Scientist: The target is the predicted RNA binding protein YcfA, of the HicA-like mRNA interferase family: MRSREVIQLIEADGWYEVEVKGSHHQFRHPMKKGRVTVPHPKSDLPKGTVHSILKQAGLKQSSGFDSSNISGDAQ

The starting nanobody, numbered sequentially like the target, is: QVQLVESGGGMVQPGGSLRLSCAASGFTDDPVAMSWVRRAPGKGPEWVSTIGDKNGRPYYADSVKGRFTISRDNAKNTLYLQMNSLKPEDTALYYCARLDEDEYGLSYEIHWGQGTQVTVSS

Predicted complex (target, then binder):
Amino acid sequence: MRSREVIQLIEADGWYEVEVKGSHHQFRHPMKKGRVTVPHPKSDLPKGTVHSILKQAGLKQSSGFDSSNISGDAQ
Amino acid sequence: QVQLVESGGGMVQPGGSLRLSCAASGFTDDPVAMSWVRRAPGKGPEWVSTIGDKNGRPYYADSVKGRFTISRDNAKNTLYLQMNSLKPEDTALYYCARLDEDEYGLSYEIHWGQGTQVTVSS
């Protein structure tokens, strides 16, 4: 998955860029705590890296995926 | 004492337009990110739009892209939301939010206004 696509996903949820350090783009959210860091630009991010970024962002790619831990955090 | 005061809400027919304002007072003059968040009847808060702190870059939820425009007048400490092509599902109490983060990123405060009601009904 391209880093730009991951950035678009978190931006659609409300994450906005606050800082860039080298290739590390850092994001905040007006209603969620913490920061999310995306390596950018990258033509292809490893699937594990994409999953970690989306998990930090509190986004669920859980259609057909059963994780009660992820669902519990949404409340 | 810091304060955010929203205004400009009202009743409008579908397809209509409204412009919301958020007057900020009591804050330092440093620009920070500001957001619009809305709460529809019986629902939790939904992020609508953010304007970034350093570059003024706008961000929009997919549900409002192309219809809403966020802007800010730093000289007046006022945040705006121009809402066009309004739909019944845009009916909500609209809040202005400001995030202040300490220099270490260890804590932050969210300041909310009282909200301004937008009702879109035929």

All structures and binding effects here are a prediction model's presumably reasonable guesses, not measurements.

What does A33L+R57H do to the binder?

Colleague: Ala33 in CDR1 rests against the target's Tyr16, and Arg57 in CDR2 forms a salt bridge with its Glu11. Predicted binding is reduced relative to the parent, our best design so far. The variant cannot be placed reliably; crowding by leucine or loss of the charge pair could be responsible.

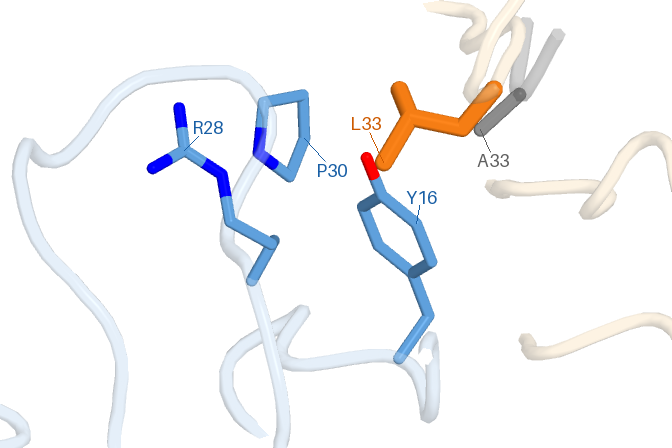
A33L overlaid on the parent's pose, with the old side chain gray, the new orange, and target Tyr16, Arg28 and Pro30 blue. Only one of the repeated predictions is pictured each time, with dashes for its possible hydrogen bonds; the discussion ignores those that don't recur across predictions.

Scientist: And Y59F+L99F?

Colleague: Tyr59 in CDR2 lies against target Glu11 and Tyr16 and hydrogen-bonds to the Glu17 backbone. Leu99 in CDR3 grazes target Tyr16, Arg28 and His29. This variant scores below the parent. Its placement is uncertain, and I cannot separate the missing hydroxyl from the added bulk.

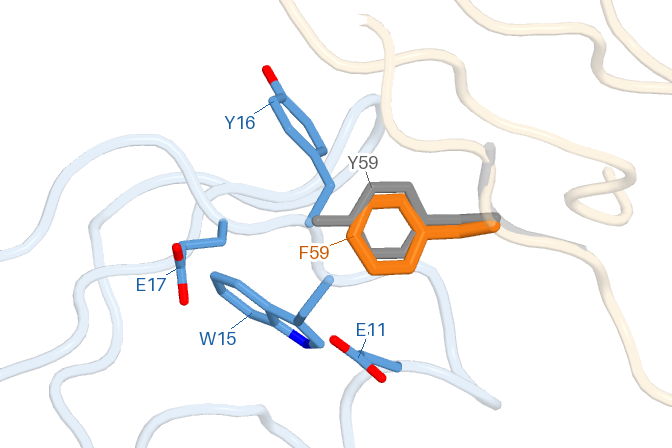
Y59F overlaid on the parent's pose, with target Glu11, Tyr16 and Glu17.

Scientist: What about R57L?

Colleague: Replacing the arginine paired with target Glu11 gives a predicted loss. No dependable pose emerges, plausibly because leucine offers the carboxylate neither a charge nor a hydrogen bond.

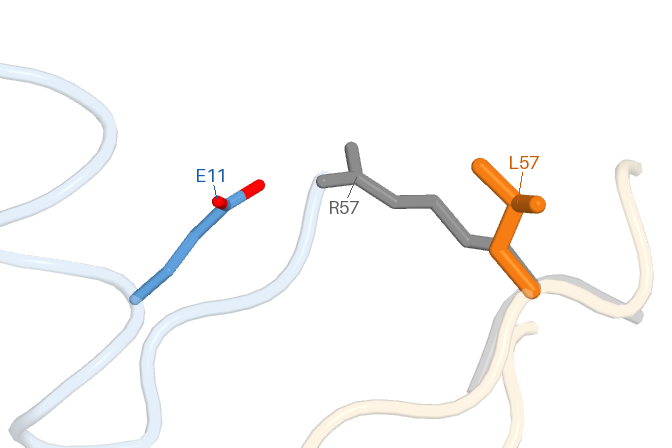
R57L beside target Glu11.

Scientist: How does E101Y fare?

Colleague: Glu101 in CDR3 leans on target Arg28 and forms salt bridges with it and Arg35. Predicted binding is essentially unchanged, so the parent stays. Tyrosine loses both bridges but still meets Arg28, where its ring may compensate.

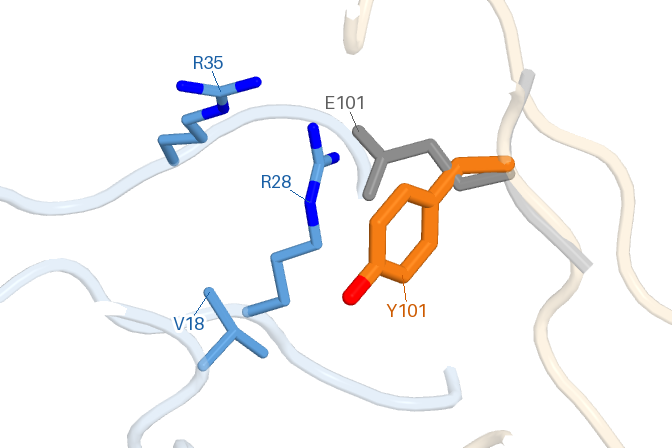
E101Y with target Val18, Arg28 and Arg35.

Scientist: And S35M+I110V?

Colleague: Ser35 in CDR1 sits against target Pro30, which Ile110 in CDR3 only brushes. The variant is a poorer predicted binder. Its contacts are unresolved; methionine may be too long, or valine too short.

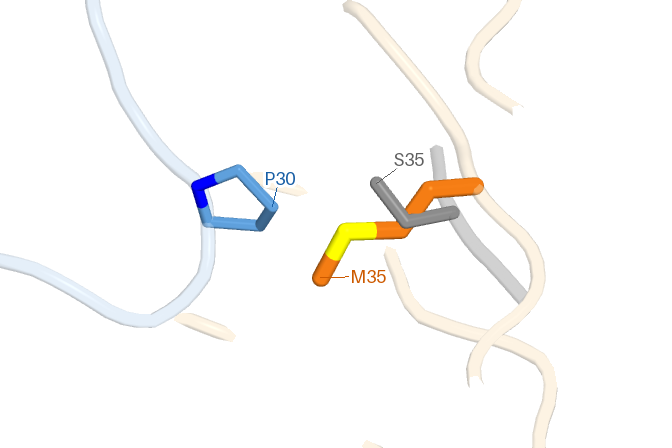
S35M beside target Pro30.

Scientist: What happens with Y59L+L99V?

Colleague: Tyr59 contacts target Glu11, Tyr16 and the Glu17 backbone, while Leu99 skims the target. The predicted effect is about neutral, and neither edit is kept. Leu59 retains the packing without the hydrogen bond, Val99 makes only glancing contacts, and framework Val37 gains target Pro30. That hydrogen bond seems dispensable in this combination.

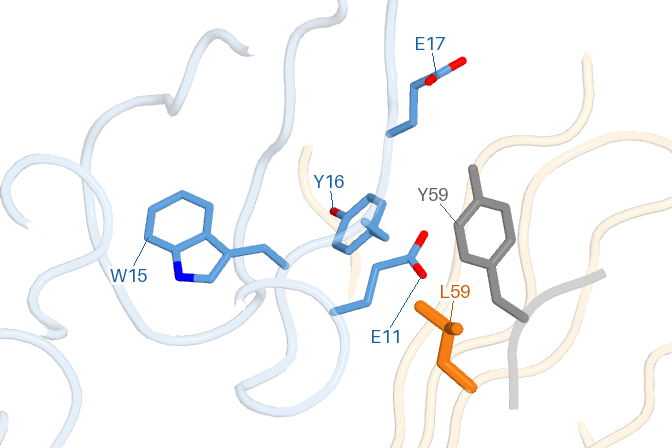
Y59L with target Glu11, Tyr16 and Glu17.

Scientist: What about R57N?

Colleague: This removes the salt bridge to target Glu11, and the predicted effect is negative. The binder has no clear placement. Asparagine is polar, but probably lacks the necessary reach and charge.

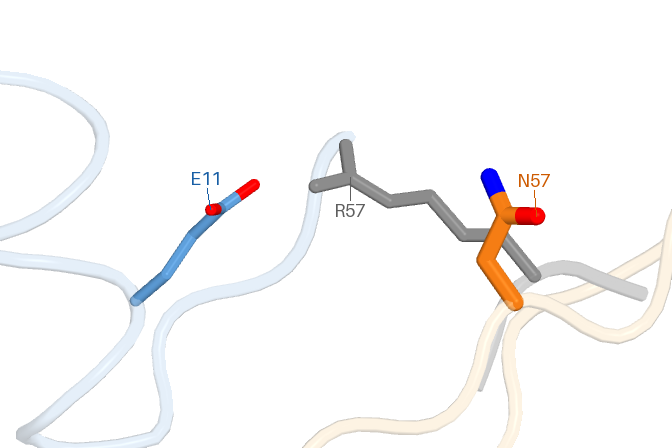
R57N beside target Glu11.

Scientist: And Y59F alone?

Colleague: Tyr59 touches target Glu11 and Tyr16 and bonds to the Glu17 backbone. Predicted binding is reduced, with no trustworthy pose. Since leucine is tolerated alongside L99V, the lost bond may not be the whole explanation; perhaps a rigid ring fits here only when its hydroxyl anchors it.

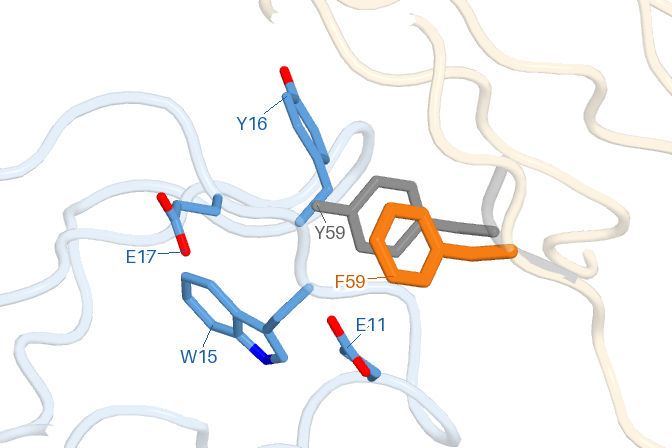
Y59F with target Glu11, Tyr16 and Glu17.

Scientist: What does S35M do by itself?

Colleague: It replaces the small serine against target Pro30, and the variant scores below the parent. Methionine's contacts are uncertain, but the loss occurs without I110V, suggesting limited room beside the proline.

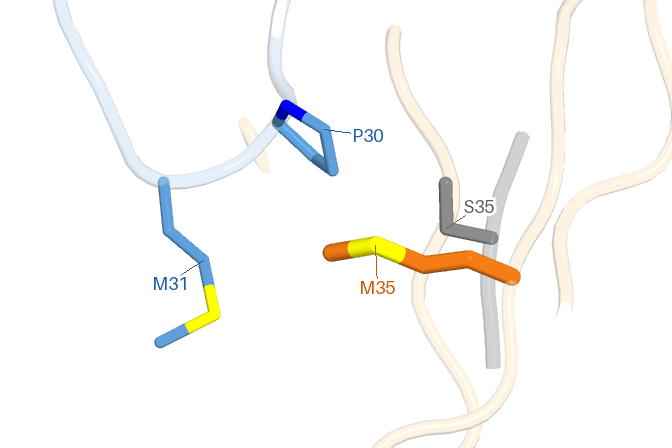
S35M with target Pro30 and Met31.

Scientist: How about Y59N+Y108R?

Colleague: Tyr59 covers target Glu11 and Tyr16, and Tyr108 in CDR3 lies along target Arg28 and Lys33. The pair brings a predicted loss and an unsettled pose. Asparagine may provide too little packing surface, or arginine may be repelled by those basic neighbours.

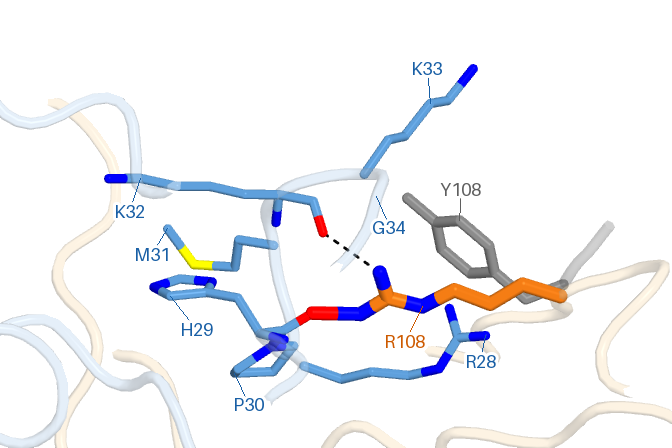
Y108R with target Arg28 through Gly34.

Scientist: And T50F?

Colleague: Thr50 in CDR2 nestles against target Tyr16. The variant is a far poorer predicted binder. It finds no convincing position, probably because a phenyl ring cannot fit the space threonine occupies.

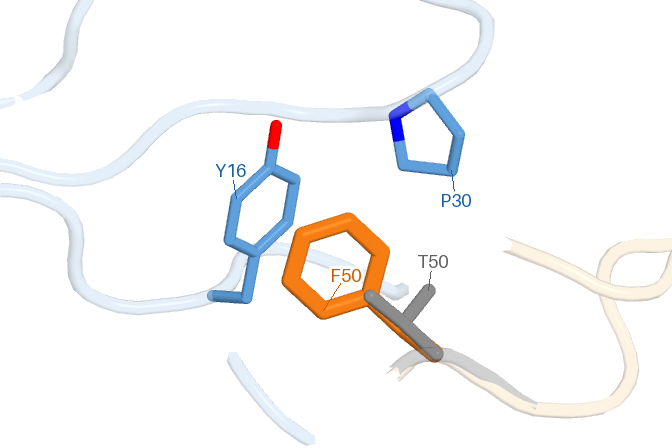
T50F overlaid on the parent's pose, with target Tyr16 and Pro30.

Scientist: What about A33M+Y108W?

Colleague: Ala33 meets target Tyr16, and Tyr108 meets target Arg28 and Lys33. The predicted effect is negative. Both side chains grow, so crowding is plausible, but without a reliable pose or separate edits I cannot say where.

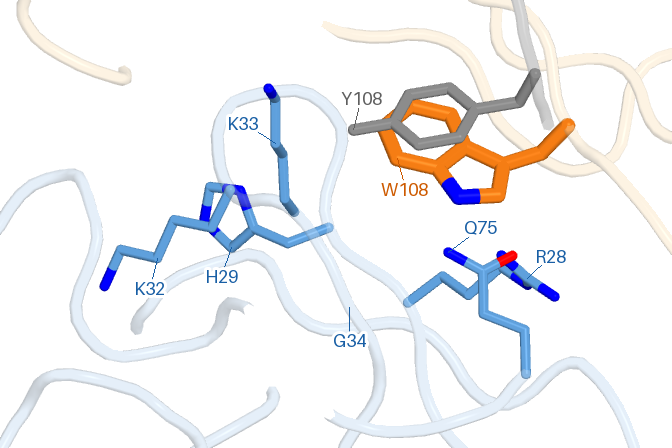
Y108W with target residues including Arg28, His29 and Lys33.

Scientist: And T50W+L99F?

Colleague: Thr50 presses on target Tyr16, which Leu99 touches lightly. This scores far below the parent, with no definite placement. It resembles T50F, suggesting again that position 50 cannot hold a large ring, though L99F may contribute.

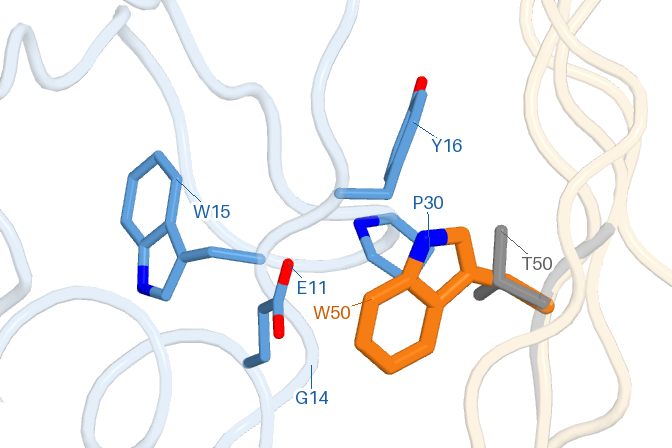
T50W overlaid on the parent's pose, with target Trp15, Tyr16 and Pro30.

Scientist: What does L106S do?

Colleague: Leu106 in CDR3 has no consistent contact with the target. Predicted binding is improved, and this variant becomes the parent. Serine makes no lasting contact either, but Leu99 now settles against target Tyr16, the binder's Gly105 backbone hydrogen-bonds to target Arg28, and Tyr108 bonds to the backbone of target His29. A small polar residue may let the loop seat differently.

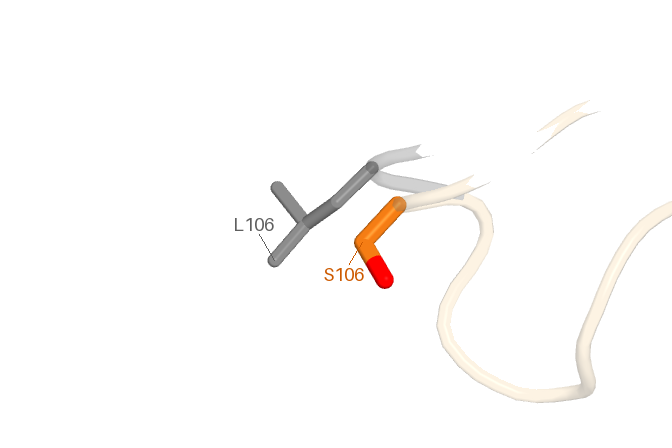
L106S, with the old binder overlaid on the new pose and no target residue close enough to draw.

Scientist: And S107D+I110F on that parent?

Colleague: In CDR3, Ser107 has no regular target partner and Ile110 brushes target Pro30. The result is a predicted loss. Phe110 sits against Pro30 and Asp107 grazes target Arg28, but Leu99 loses its packing with target Tyr16 and Pro30, and Tyr108 its backbone bond. The new contact apparently comes at the expense of the loop's fit.

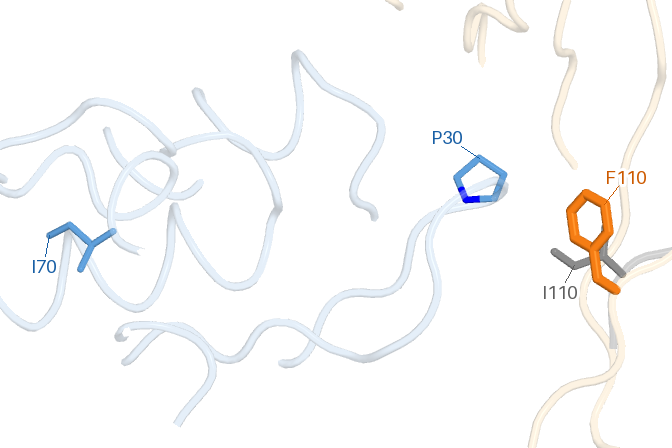
I110F with target Pro30 and Ile70.

Scientist: What does E101Y do in this background?

Colleague: Glu101 pairs with target Arg28 and Arg35. This time predicted binding is reduced. Tyrosine only skims target Val18, while the Gly105 and Tyr108 hydrogen bonds disappear, along with Leu99's contact with target Pro30. The salt bridges may hold this loop arrangement together.

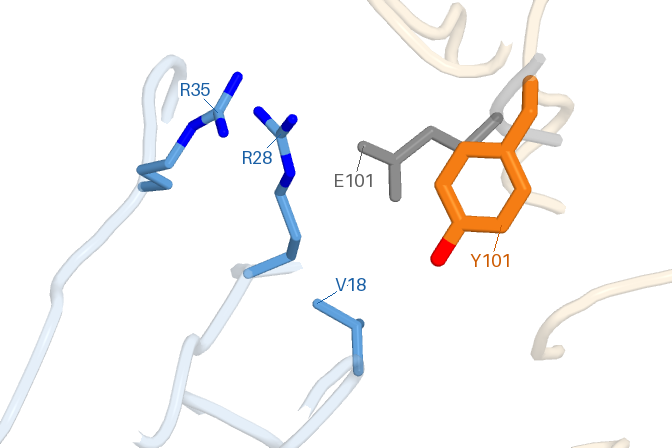
E101Y with target Val18, Arg28 and Arg35.

Scientist: How about R57E?

Colleague: Arg57 still bridges to target Glu11, and reversing its charge gives a large predicted loss. The pose is indeterminate, but repulsion between two carboxylates is the likely cause.

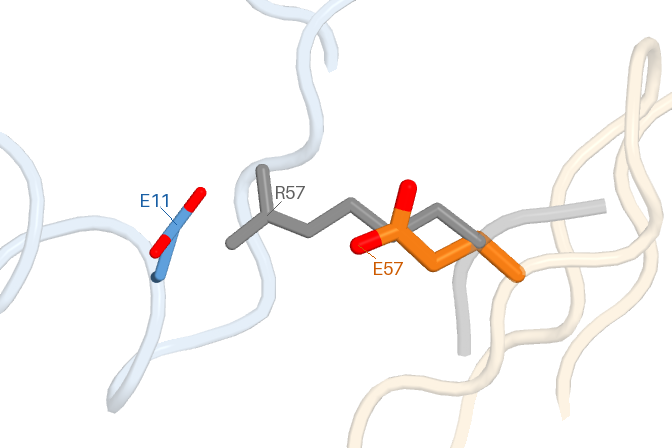
R57E beside target Glu11.

Scientist: And L99D+E101Y?

Colleague: Leu99 rests on target Tyr16 and Pro30, and Glu101 bridges to target Arg28 and Arg35. Together the edits give a large predicted gain, and both are kept. The pose shifts, and Asp99 lies against target Tyr16 and Arg28, hydrogen-bonding to the first and forming a salt bridge with the second. Tyr101 has no persistent contact. The Gly105 and Tyr108 hydrogen bonds go, but binder Val32, Val37 and Trp112 gain target Val18, Pro30 and Met31, respectively. Moving the negative charge may let one residue serve two partners, although no variant isolates L99D.

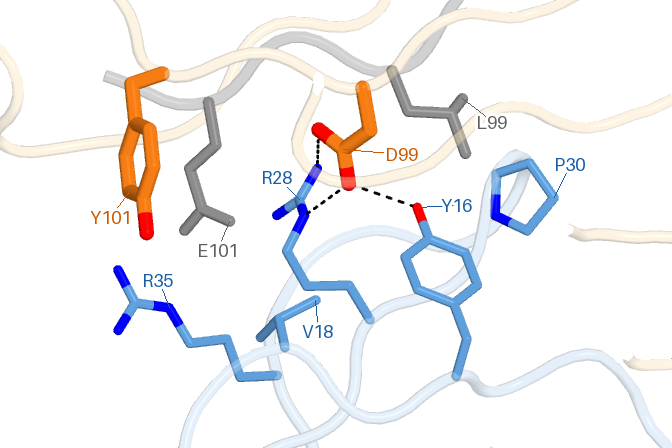
L99D+E101Y with target Tyr16, Val18, Arg28, Pro30 and Arg35.

Scientist: Which design is best overall?

Colleague: L99D+E101Y+L106S is a far better predicted binder than the start, with moderate confidence in its modelled interface: QVQLVESGGGMVQPGGSLRLSCAASGFTDDPVAMSWVRRAPGKGPEWVSTIGDKNGRPYYADSVKGRFTISRDNAKNTLYLQMNSLKPEDTALYYCARDDYDEYGSSYEIHWGQGTQVTVSS

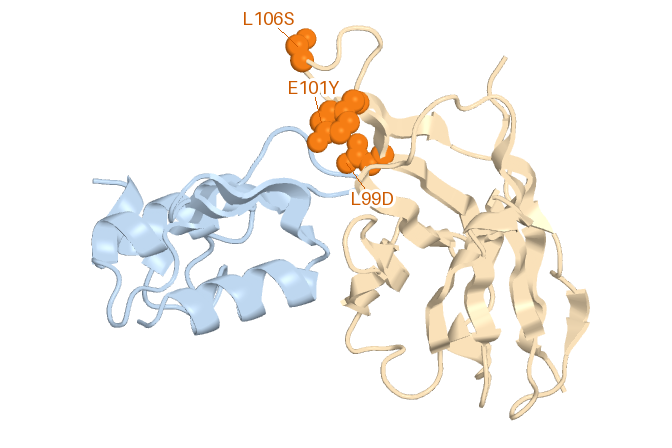
The final complex, with the target pale blue, the binder pale orange and side chains changed from the start as orange spheres.

Scientist: So what does this target want from a binder?

Colleague: The predictions favor matching its charges, with Arg57 facing target Glu11 and a CDR3 acid facing target Arg28, best as Asp99 alongside Tyr101 and Ser106. They favor small residues at binder positions 33, 35 and 50 around target Tyr16 and Pro30, though the evidence for 33 comes only from paired edits. Tyr59 supplies packing and a backbone hydrogen bond, and Tyr108 lies against target Arg28 and Arg35. The unedited framework residues Val37, Pro45, Trp47 and Trp112 offer a hydrophobic surface around target Pro30 and Met31. The predictions argue against methionine at 35, phenylalanine at 59 and replacing Arg57, and most strongly against glutamate at 57 or a large aromatic ring at 50.